# Fitting a nanobody to the helices of FliT

A tryptophan is the most distinctive residue of this site on the flagellar protein FliT, from Pseudomonadota. Its broad ring belongs to a helical surface that mixes hydrophobic and charged side chains.

Target sequence: MTMSGQEVVTTYETMVGITERMLDAASANEWDRLAELEQECARHANRLKANEGGAPLGGQERLRKVNAIRRMLDTDRQIRDLTTPWMAHLSSLMKSTSTERRVVRAYGV

Starting nanobody: QVQLVESGGGLVQAEGSLRLSCLVSGDYFSTYALGWYRQAPGKQREFVARIINDGTINYADSVRGRFTISKDNSKKTLYLQMGSLQPEDTAVYYCRLGFIFPYWGQGTQVTVSS

This is the structural model for those sequences.
Amino acid sequence: MTMSGQEVVTTYETMVGITERMLDAASANEWDRLAELEQECARHANRLKANEGGAPLGGQERLRKVNAIRRMLDTDRQIRDLTTPWMAHLSSLMKSTSTERRVVRAYGV
Amino acid sequence: QVQLVESGGGLVQAEGSLRLSCLVSGDYFSTYALGWYRQAPGKQREFVARIINDGTINYADSVRGRFTISKDNSKKTLYLQMGSLQPEDTAVYYCRLGFIFPYWGQGTQVTVSS
Repeated sequence: MTMSGQEVVTTYETMVGITERMLDAASANEWDRLAELEQECARHANRLKANEGGAPLGGQERLRKVNAIRRMLDTDRQIRDLTTPWMAHLSSLMKSTSTERRVVRAYGV
Repeated sequence: QVQLVESGGGLVQAEGSLRLSCLVSGDYFSTYALGWYRQAPGKQREFVARIINDGTINYADSVRGRFTISKDNSKKTLYLQMGSLQPEDTAVYYCRLGFIFPYWGQGTQVTVSS
């Protein structure tokens, strides 16, 4: 069964919400919850992969899809940054010197 | 481009052990979360184990204490040591790299006979 353009766009926007909850879980070190959300997101992604190609999107629907994808790419980057050792190390250093945080920001020289 | 190649699957009797390997090509081995997922016939793909770049390790409750995930950065290889295998562990096991836009391997079949 083929998805309508509205169903396609709604599915992308549902995935945006799931990915934002994934970021919350990652930020809170809730790794089992992150895994559950990844599975939920994957079910939607698989549905799109199997069914998306049937209906052309109108101009507004295409824009909503593009915006959803851009948001998810940015969210994916943020999750990666939280789990990368150098970013976690840098964040820890910035917190430990928070009283001098303004000096560090200005010290771009 | 990233490629994930699983190996080490096969047929094993209950209570047996297997070690799965996933060779990761490309630049992302050390910067992404790496994990194992599995899919039994007629079921959804489910999380098994994950190792994050900071060394944090997570297991599904169903495999905790029986499976051990590890990696070798010099060989760019992710491992899953599976012990005390039961027929319920029968599935195709997939290597996974990343979060929202993950890369998947082709999968390796693990069959546990009673």

All structures and outcomes here are computed predictions, untested by experiment. Numbering runs sequentially along each chain, without an antibody scheme.

Initially, the binder's CDR2 loop rests Ile52 against target Trp31, while binder Arg50 and Arg96 form salt bridges with target Glu38. In CDR3, Phe99, Ile100 and Phe101 lie along the target helix spanning Met72 to Thr83. Each round starts from the baseline, the best design so far.

## CDR2 and CDR3 along the Thr83 helix

Round 1 changes asparagine 53 to proline, and the variant should bind more tightly than the starting design. In CDR2, Asn53 only grazes target Thr83, Thr84 and Pro85, whereas proline settles against Thr83. Its ring restricts the backbone, which may hold the loop in a useful shape. Pro53 is kept.

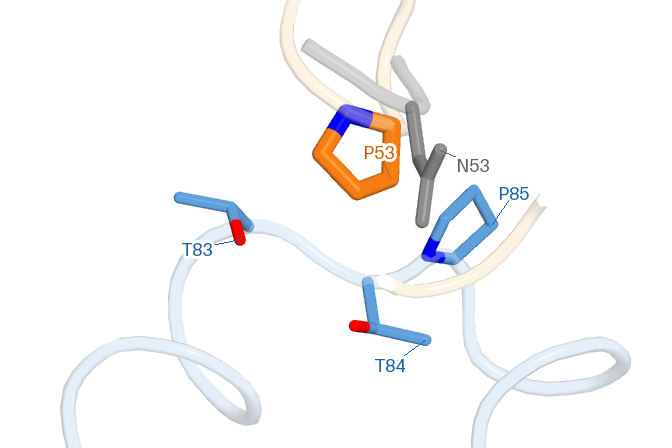
Asparagine 53 to proline near target Thr83, Thr84 and Pro85, with the old side chain gray, the new one orange and target residues blue. Only one of the repeated predictions is pictured each time, with dashes for its possible hydrogen bonds; some don't hold up in repeat predictions, and the text doesn't count them.

Round 2 pairs proline 53 to asparagine with phenylalanine 101 to alanine: a large predicted loss in affinity. In the baseline, Pro53 meets target Thr83, and Phe101 covers a patch including target Met72, Leu73 and Asp76. The variant cannot be placed reliably. Since the starting design docks with Asn53, losing the aromatic ring probably contributes.

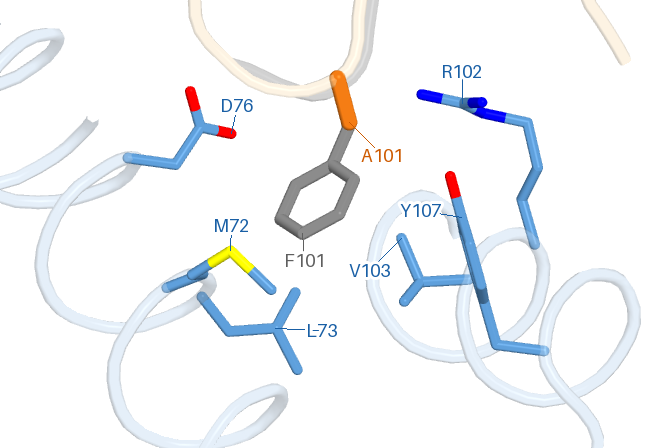
Phenylalanine 101 to alanine, overlaid on the earlier pose near target Met72, Leu73 and Asp76.

Round 3 tries aspartate 54 to leucine, and modelled binding is judged about equivalent. A backbone hydrogen bond to target Thr83 gives way to packing against the same residue, possibly an even trade. The baseline keeps Asp54.

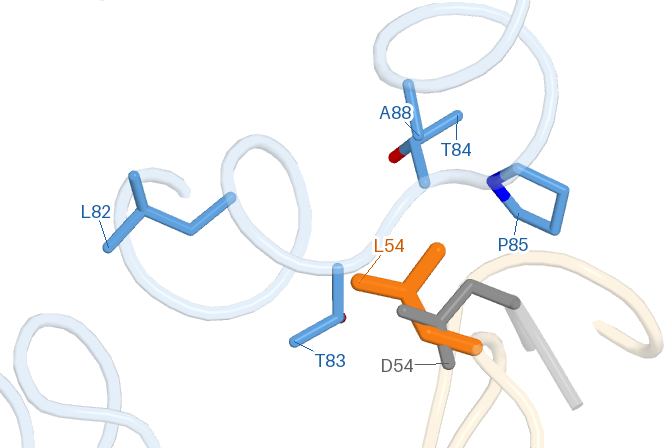
Aspartate 54 to leucine beside target Thr83, Pro85 and Ala88.

With tyrosine 28 to glutamine and phenylalanine 99 to tyrosine in round 4, predicted binding goes up. In CDR1, Tyr28 brushes target Ser96, Ser98 and Thr99, while Gln28 has no lasting contact. Tyr99 preserves the packing against target Ile79, Arg80 and Thr83, reaches Leu34 and adds a hydrogen bond to Thr83, although binder Arg96 leaves target Glu38. The added hydroxyl is a plausible cause, but this round cannot separate the replacements. Both carry forward.

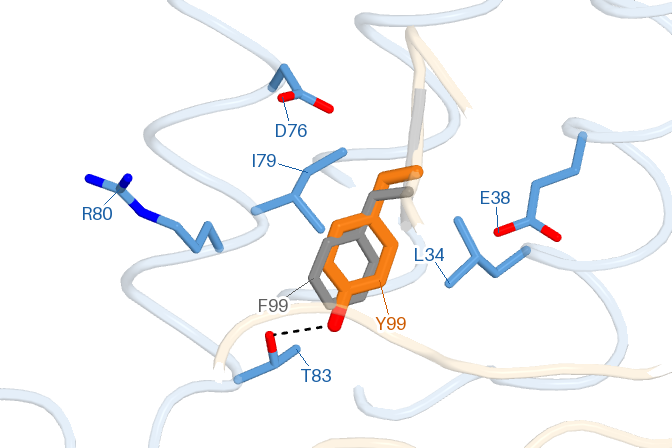
Phenylalanine 99 to tyrosine among target Leu34, Ile79, Arg80 and Thr83.

Round 5 changes proline 53 to isoleucine, and affinity probably sinks far below the baseline. Proline sits against target Thr83 and Pro85, but the isoleucine variant finds no dependable pose. This suggests that proline's shape matters more than hydrophobicity alone.

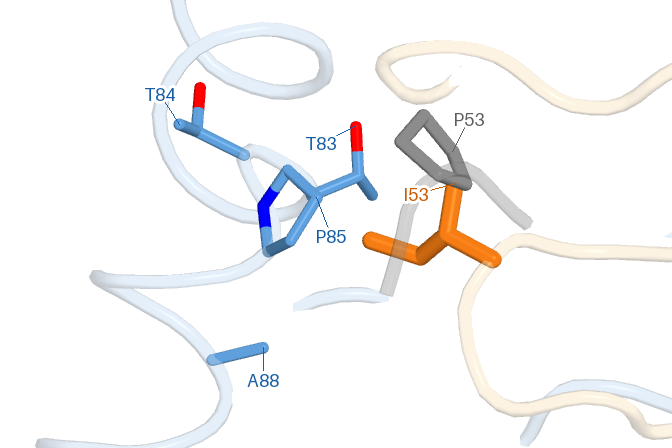
Proline 53 to isoleucine near target Thr83 and Pro85.

Round 6 combines tyrosine 99 to phenylalanine with phenylalanine 101 to valine, and should bind far less tightly. It removes the hydroxyl available to target Thr83 and shrinks the side chain covering target Met72 and Leu73. No trustworthy pose emerges, and either replacement could be responsible.

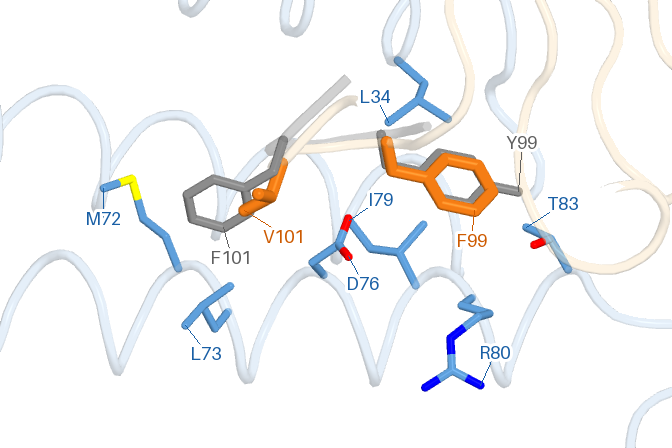
Tyrosine 99 to phenylalanine and phenylalanine 101 to valine, with target Met72, Leu73, Ile79 and Thr83.

## Between target Trp31 and Thr83

Round 7 returns to aspartate 54 to leucine: a computed gain in affinity. Aspartate now only skims target Thr83 and Pro85, while leucine packs against both, plus Trp31 and Ala88. Binder Phe47 and Asn58 lose their contacts with target Ala35 and Trp31, respectively, but covering this largely nonpolar patch apparently outweighs that. Leu54 is kept. Only Gln28 and Tyr99 distinguish this background from round 3, so a replacement's value can depend on other loops.

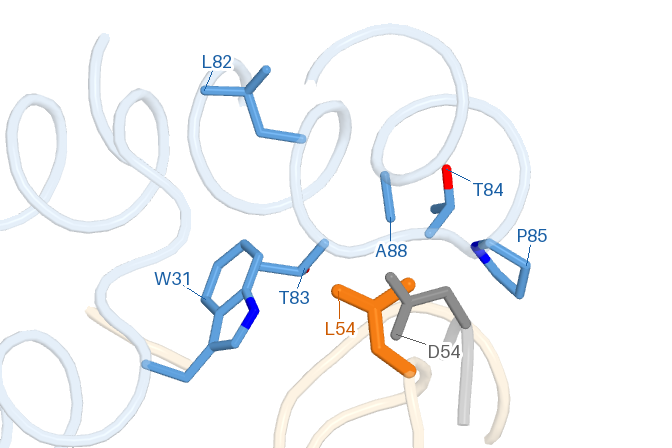
Aspartate 54 to leucine among target Trp31, Thr83, Pro85 and Ala88.

Round 8 brings leucine 54 to threonine, tyrosine 99 to isoleucine and isoleucine 100 to lysine, and predicted binding is judged far worse. The first two shrink side chains that meet target Thr83. The third puts a charge where Ile100 nestles among target Thr19, Met22, Met72, Thr75 and Asp76. Burying lysine could be costly, but with combined changes and no reliable pose, the cause stays open.

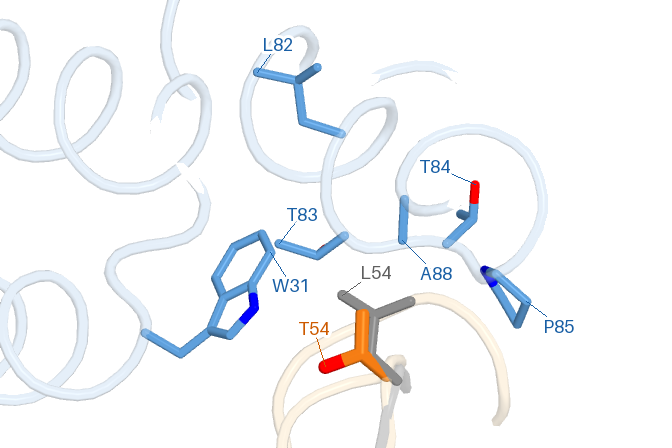
Leucine 54 to threonine, overlaid on the earlier pose near target Trp31, Thr83 and Pro85.

With leucine 54 to tyrosine in round 9, modelled binding goes down sharply. Tyrosine still meets target Thr83 and Pro85 and adds a hydrogen bond to the Thr84 backbone, but loses Trp31 and Ala88. The long, flat side chain seems to fit this patch less well than branched leucine.

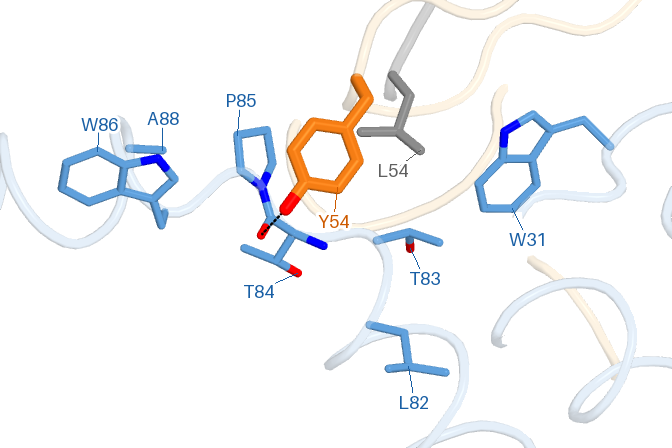
Leucine 54 to tyrosine near target Trp31, Thr84, Pro85 and Ala88.

Round 10 makes tyrosine 99 to phenylalanine alone, and affinity probably falls far below the baseline. The ring contacts target Leu34, Ile79 and Thr83, but the Thr83 hydrogen bond and Arg80 packing disappear. Binder Tyr32 and Arg50 also lose hydrogen bonds, and Leu54 leaves target Thr83. Only a hydroxyl has been removed, so it likely helps position the wider interface. Tyr99 stays.

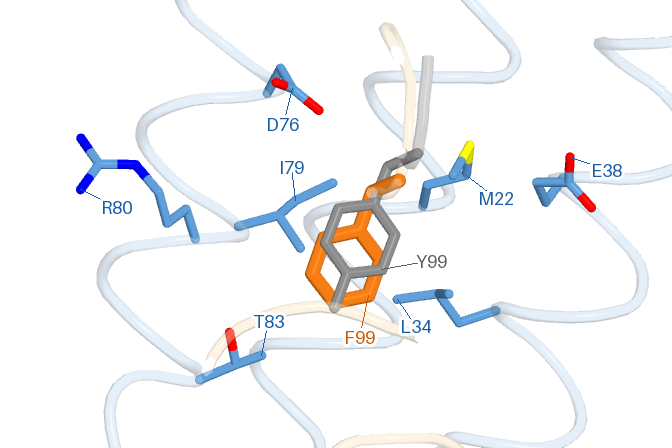
Tyrosine 99 to phenylalanine among target Leu34, Ile79, Arg80 and Thr83.

## CDR1 and the edge of CDR2

Round 11 combines serine 30 to arginine, tyrosine 32 to glutamine and threonine 56 to isoleucine, and should bind more tightly than the baseline. Arg30 grazes target Ala88, where serine has no stable contact. Gln32 retains packing against target Arg80 but lacks tyrosine's hydrogen bond to Asp76. Ile56, like threonine, rests on target Trp31, and may suit the ring better by being wholly nonpolar.

Elsewhere, binder Ile52 gains target Thr83, binder Thr31 leaves target Arg80, and binder Arg50 loses its hydrogen bond to the target Trp31 backbone. No single replacement can be credited, and all three carry forward.

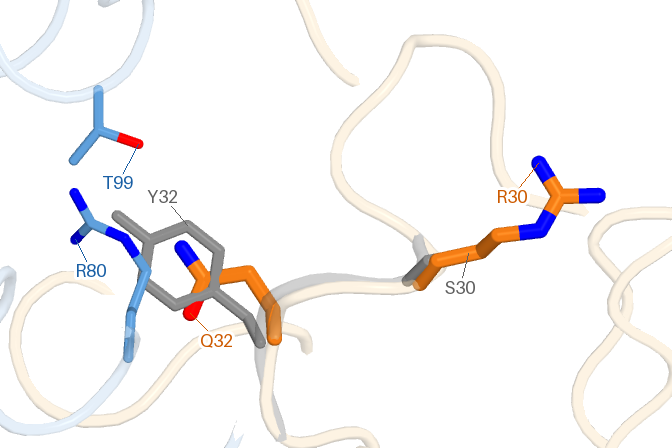
Tyrosine 32 to glutamine and serine 30 to arginine, with target Arg80 and Thr99.

Round 12 is glutamine 28 to asparagine: essentially no change in predicted affinity. Neither amide holds a contact with the target, which may explain why length matters little. Gln28 remains.

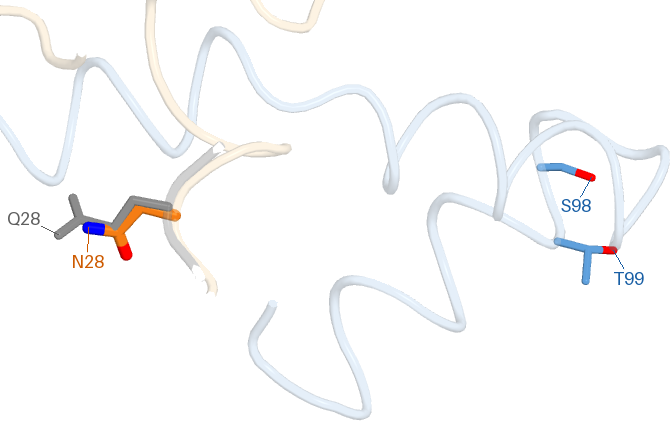
Glutamine 28 to asparagine, with target Ser98 and Thr99.

## The base of CDR3 and the hydrophobic contacts

Round 13 joins phenylalanine 101 to asparagine with tyrosine 103 to glutamate, and computed binding is judged far worse. The variant has no convincing pose. Tyr103 has no persistent target contact, so putting a small polar group over target Met72 and Leu73 at position 101 is the likelier cause, though the new charge could contribute.

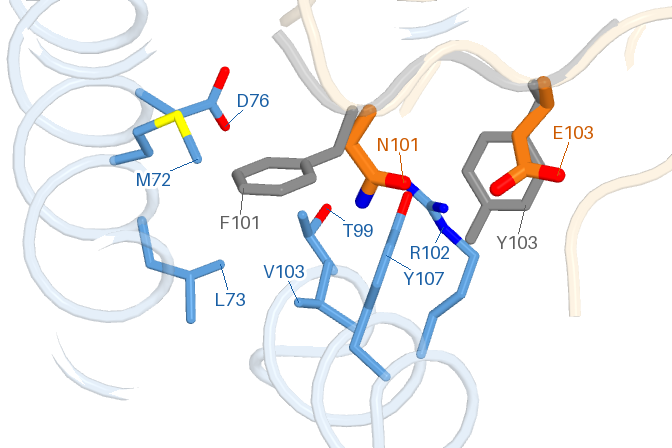
Phenylalanine 101 to asparagine and tyrosine 103 to glutamate, overlaid on the earlier pose with target Met72, Leu73 and Asp76.

With leucine 54 to phenylalanine and tyrosine 103 to lysine in round 14, expected binding drops steeply. The pose shifts, and Phe54 meets target Trp31 and Ala88 but gives up leucine's hold on Thr83 and Pro85. Binder Ile52 also leaves Thr83, and Tyr99 trades target Glu38 for Leu34. Position 103 stays out of steady contact. The result echoes round 9, although lysine's share is unknown.

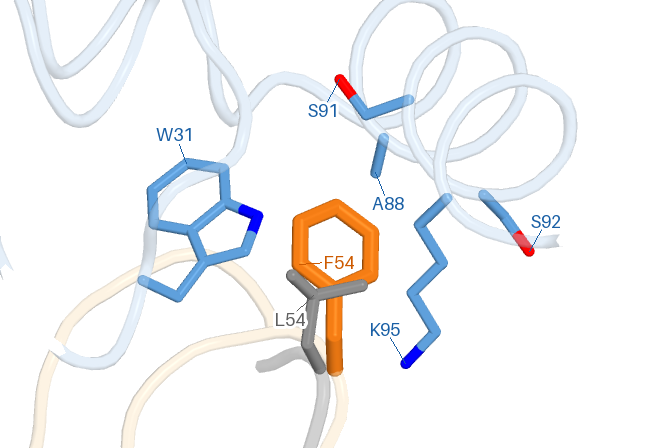
Leucine 54 to phenylalanine near target Trp31 and Ala88, with the old binder overlaid on the new pose.

Round 15 changes aspartate 27 to asparagine, phenylalanine 101 to tyrosine and tyrosine 103 to phenylalanine, and affinity probably sinks far below the baseline. The binder docks differently: residue 101 abandons target Met72, Leu73 and Asp76 for Val104 and Tyr107, and Phe103 picks up target Val104. Position 27 remains uninvolved. A hydroxyl may be unwelcome at the original patch, but that change is not isolated.

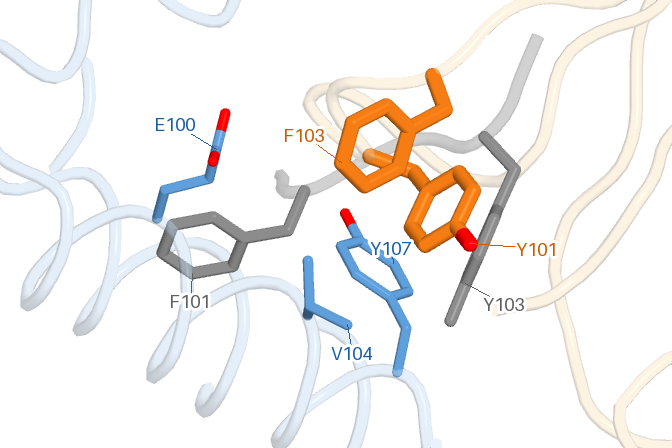
Phenylalanine 101 to tyrosine and tyrosine 103 to phenylalanine in the new pose, near target Val104 and Tyr107.

## The rim near target Arg80 and Trp31

Round 16, threonine 31 to asparagine in CDR1, should bind about as well as the baseline. Both small polar residues skim target Arg80 and Thr84, and asparagine also brushes Ser92. Binder Phe101 gains target Ile69 while binder Ile52 loses target Thr83, perhaps cancelling out. Thr31 stays.

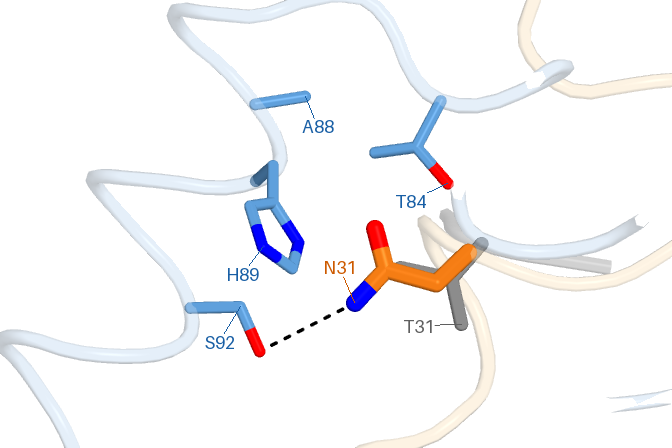
Threonine 31 to asparagine near target Thr84 and Ser92.

Round 17 tries isoleucine 56 to phenylalanine: no real change in modelled affinity. The ring keeps target Trp31 and reaches Asp32, while binder Ile52 loses target Thr83. Extra bulk seems tolerated without benefit, so Ile56 stays.

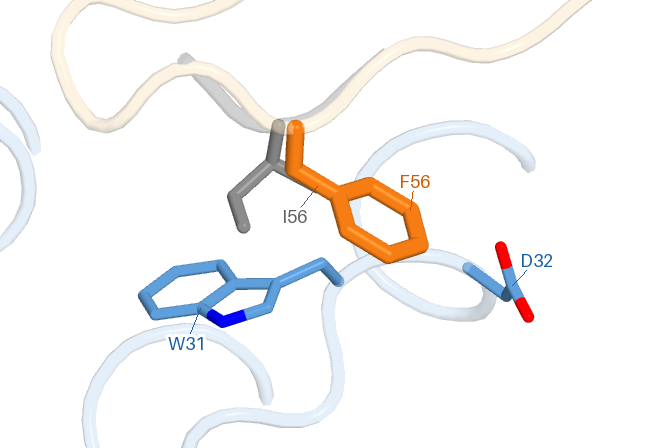
Isoleucine 56 to phenylalanine beside target Trp31 and Asp32.

## The whole interface

The best design is the round 11 variant, predicted to bind far better than the start. It carries Gln28, Arg30, Gln32, Pro53, Leu54, Ile56 and Tyr99.

Final sequence: QVQLVESGGGLVQAEGSLRLSCLVSGDQFRTQALGWYRQAPGKQREFVARIIPLGIINYADSVRGRFTISKDNSKKTLYLQMGSLQPEDTAVYYCRLGYIFPYWGQGTQVTVSS

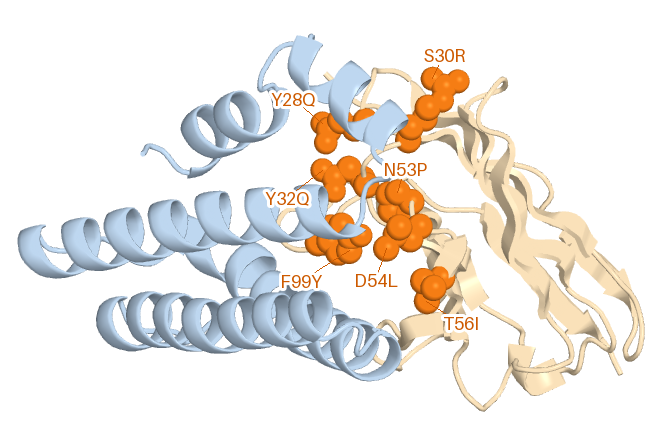
The final complex, with the target pale blue, the binder pale orange and side chains that differ from the start as orange spheres.

The predictions favor a CDR3 that lays hydrophobic side chains along the target helix: Phe101 over Met72 and Leu73, Ile100 against Met22 and Thr75, and Tyr99 over Ile79 and Arg80 with a hydrogen bond to Thr83. In CDR2 they favor proline at 53 and leucine at 54, the latter bridging target Trp31, Thr83 and Pro85. Binder Ile52 and either isoleucine or phenylalanine at 56 also cover Trp31, while binder Arg50 pairs with target Glu38. Binder positions 28 and 31 accept the modest polar replacements tried.

The predictions argue against isoleucine at 53, aromatic rings at 54 and removing the hydroxyl at 99. They also discourage smaller or more polar residues at 101 and a charge at 100, although that evidence comes only from combined replacements.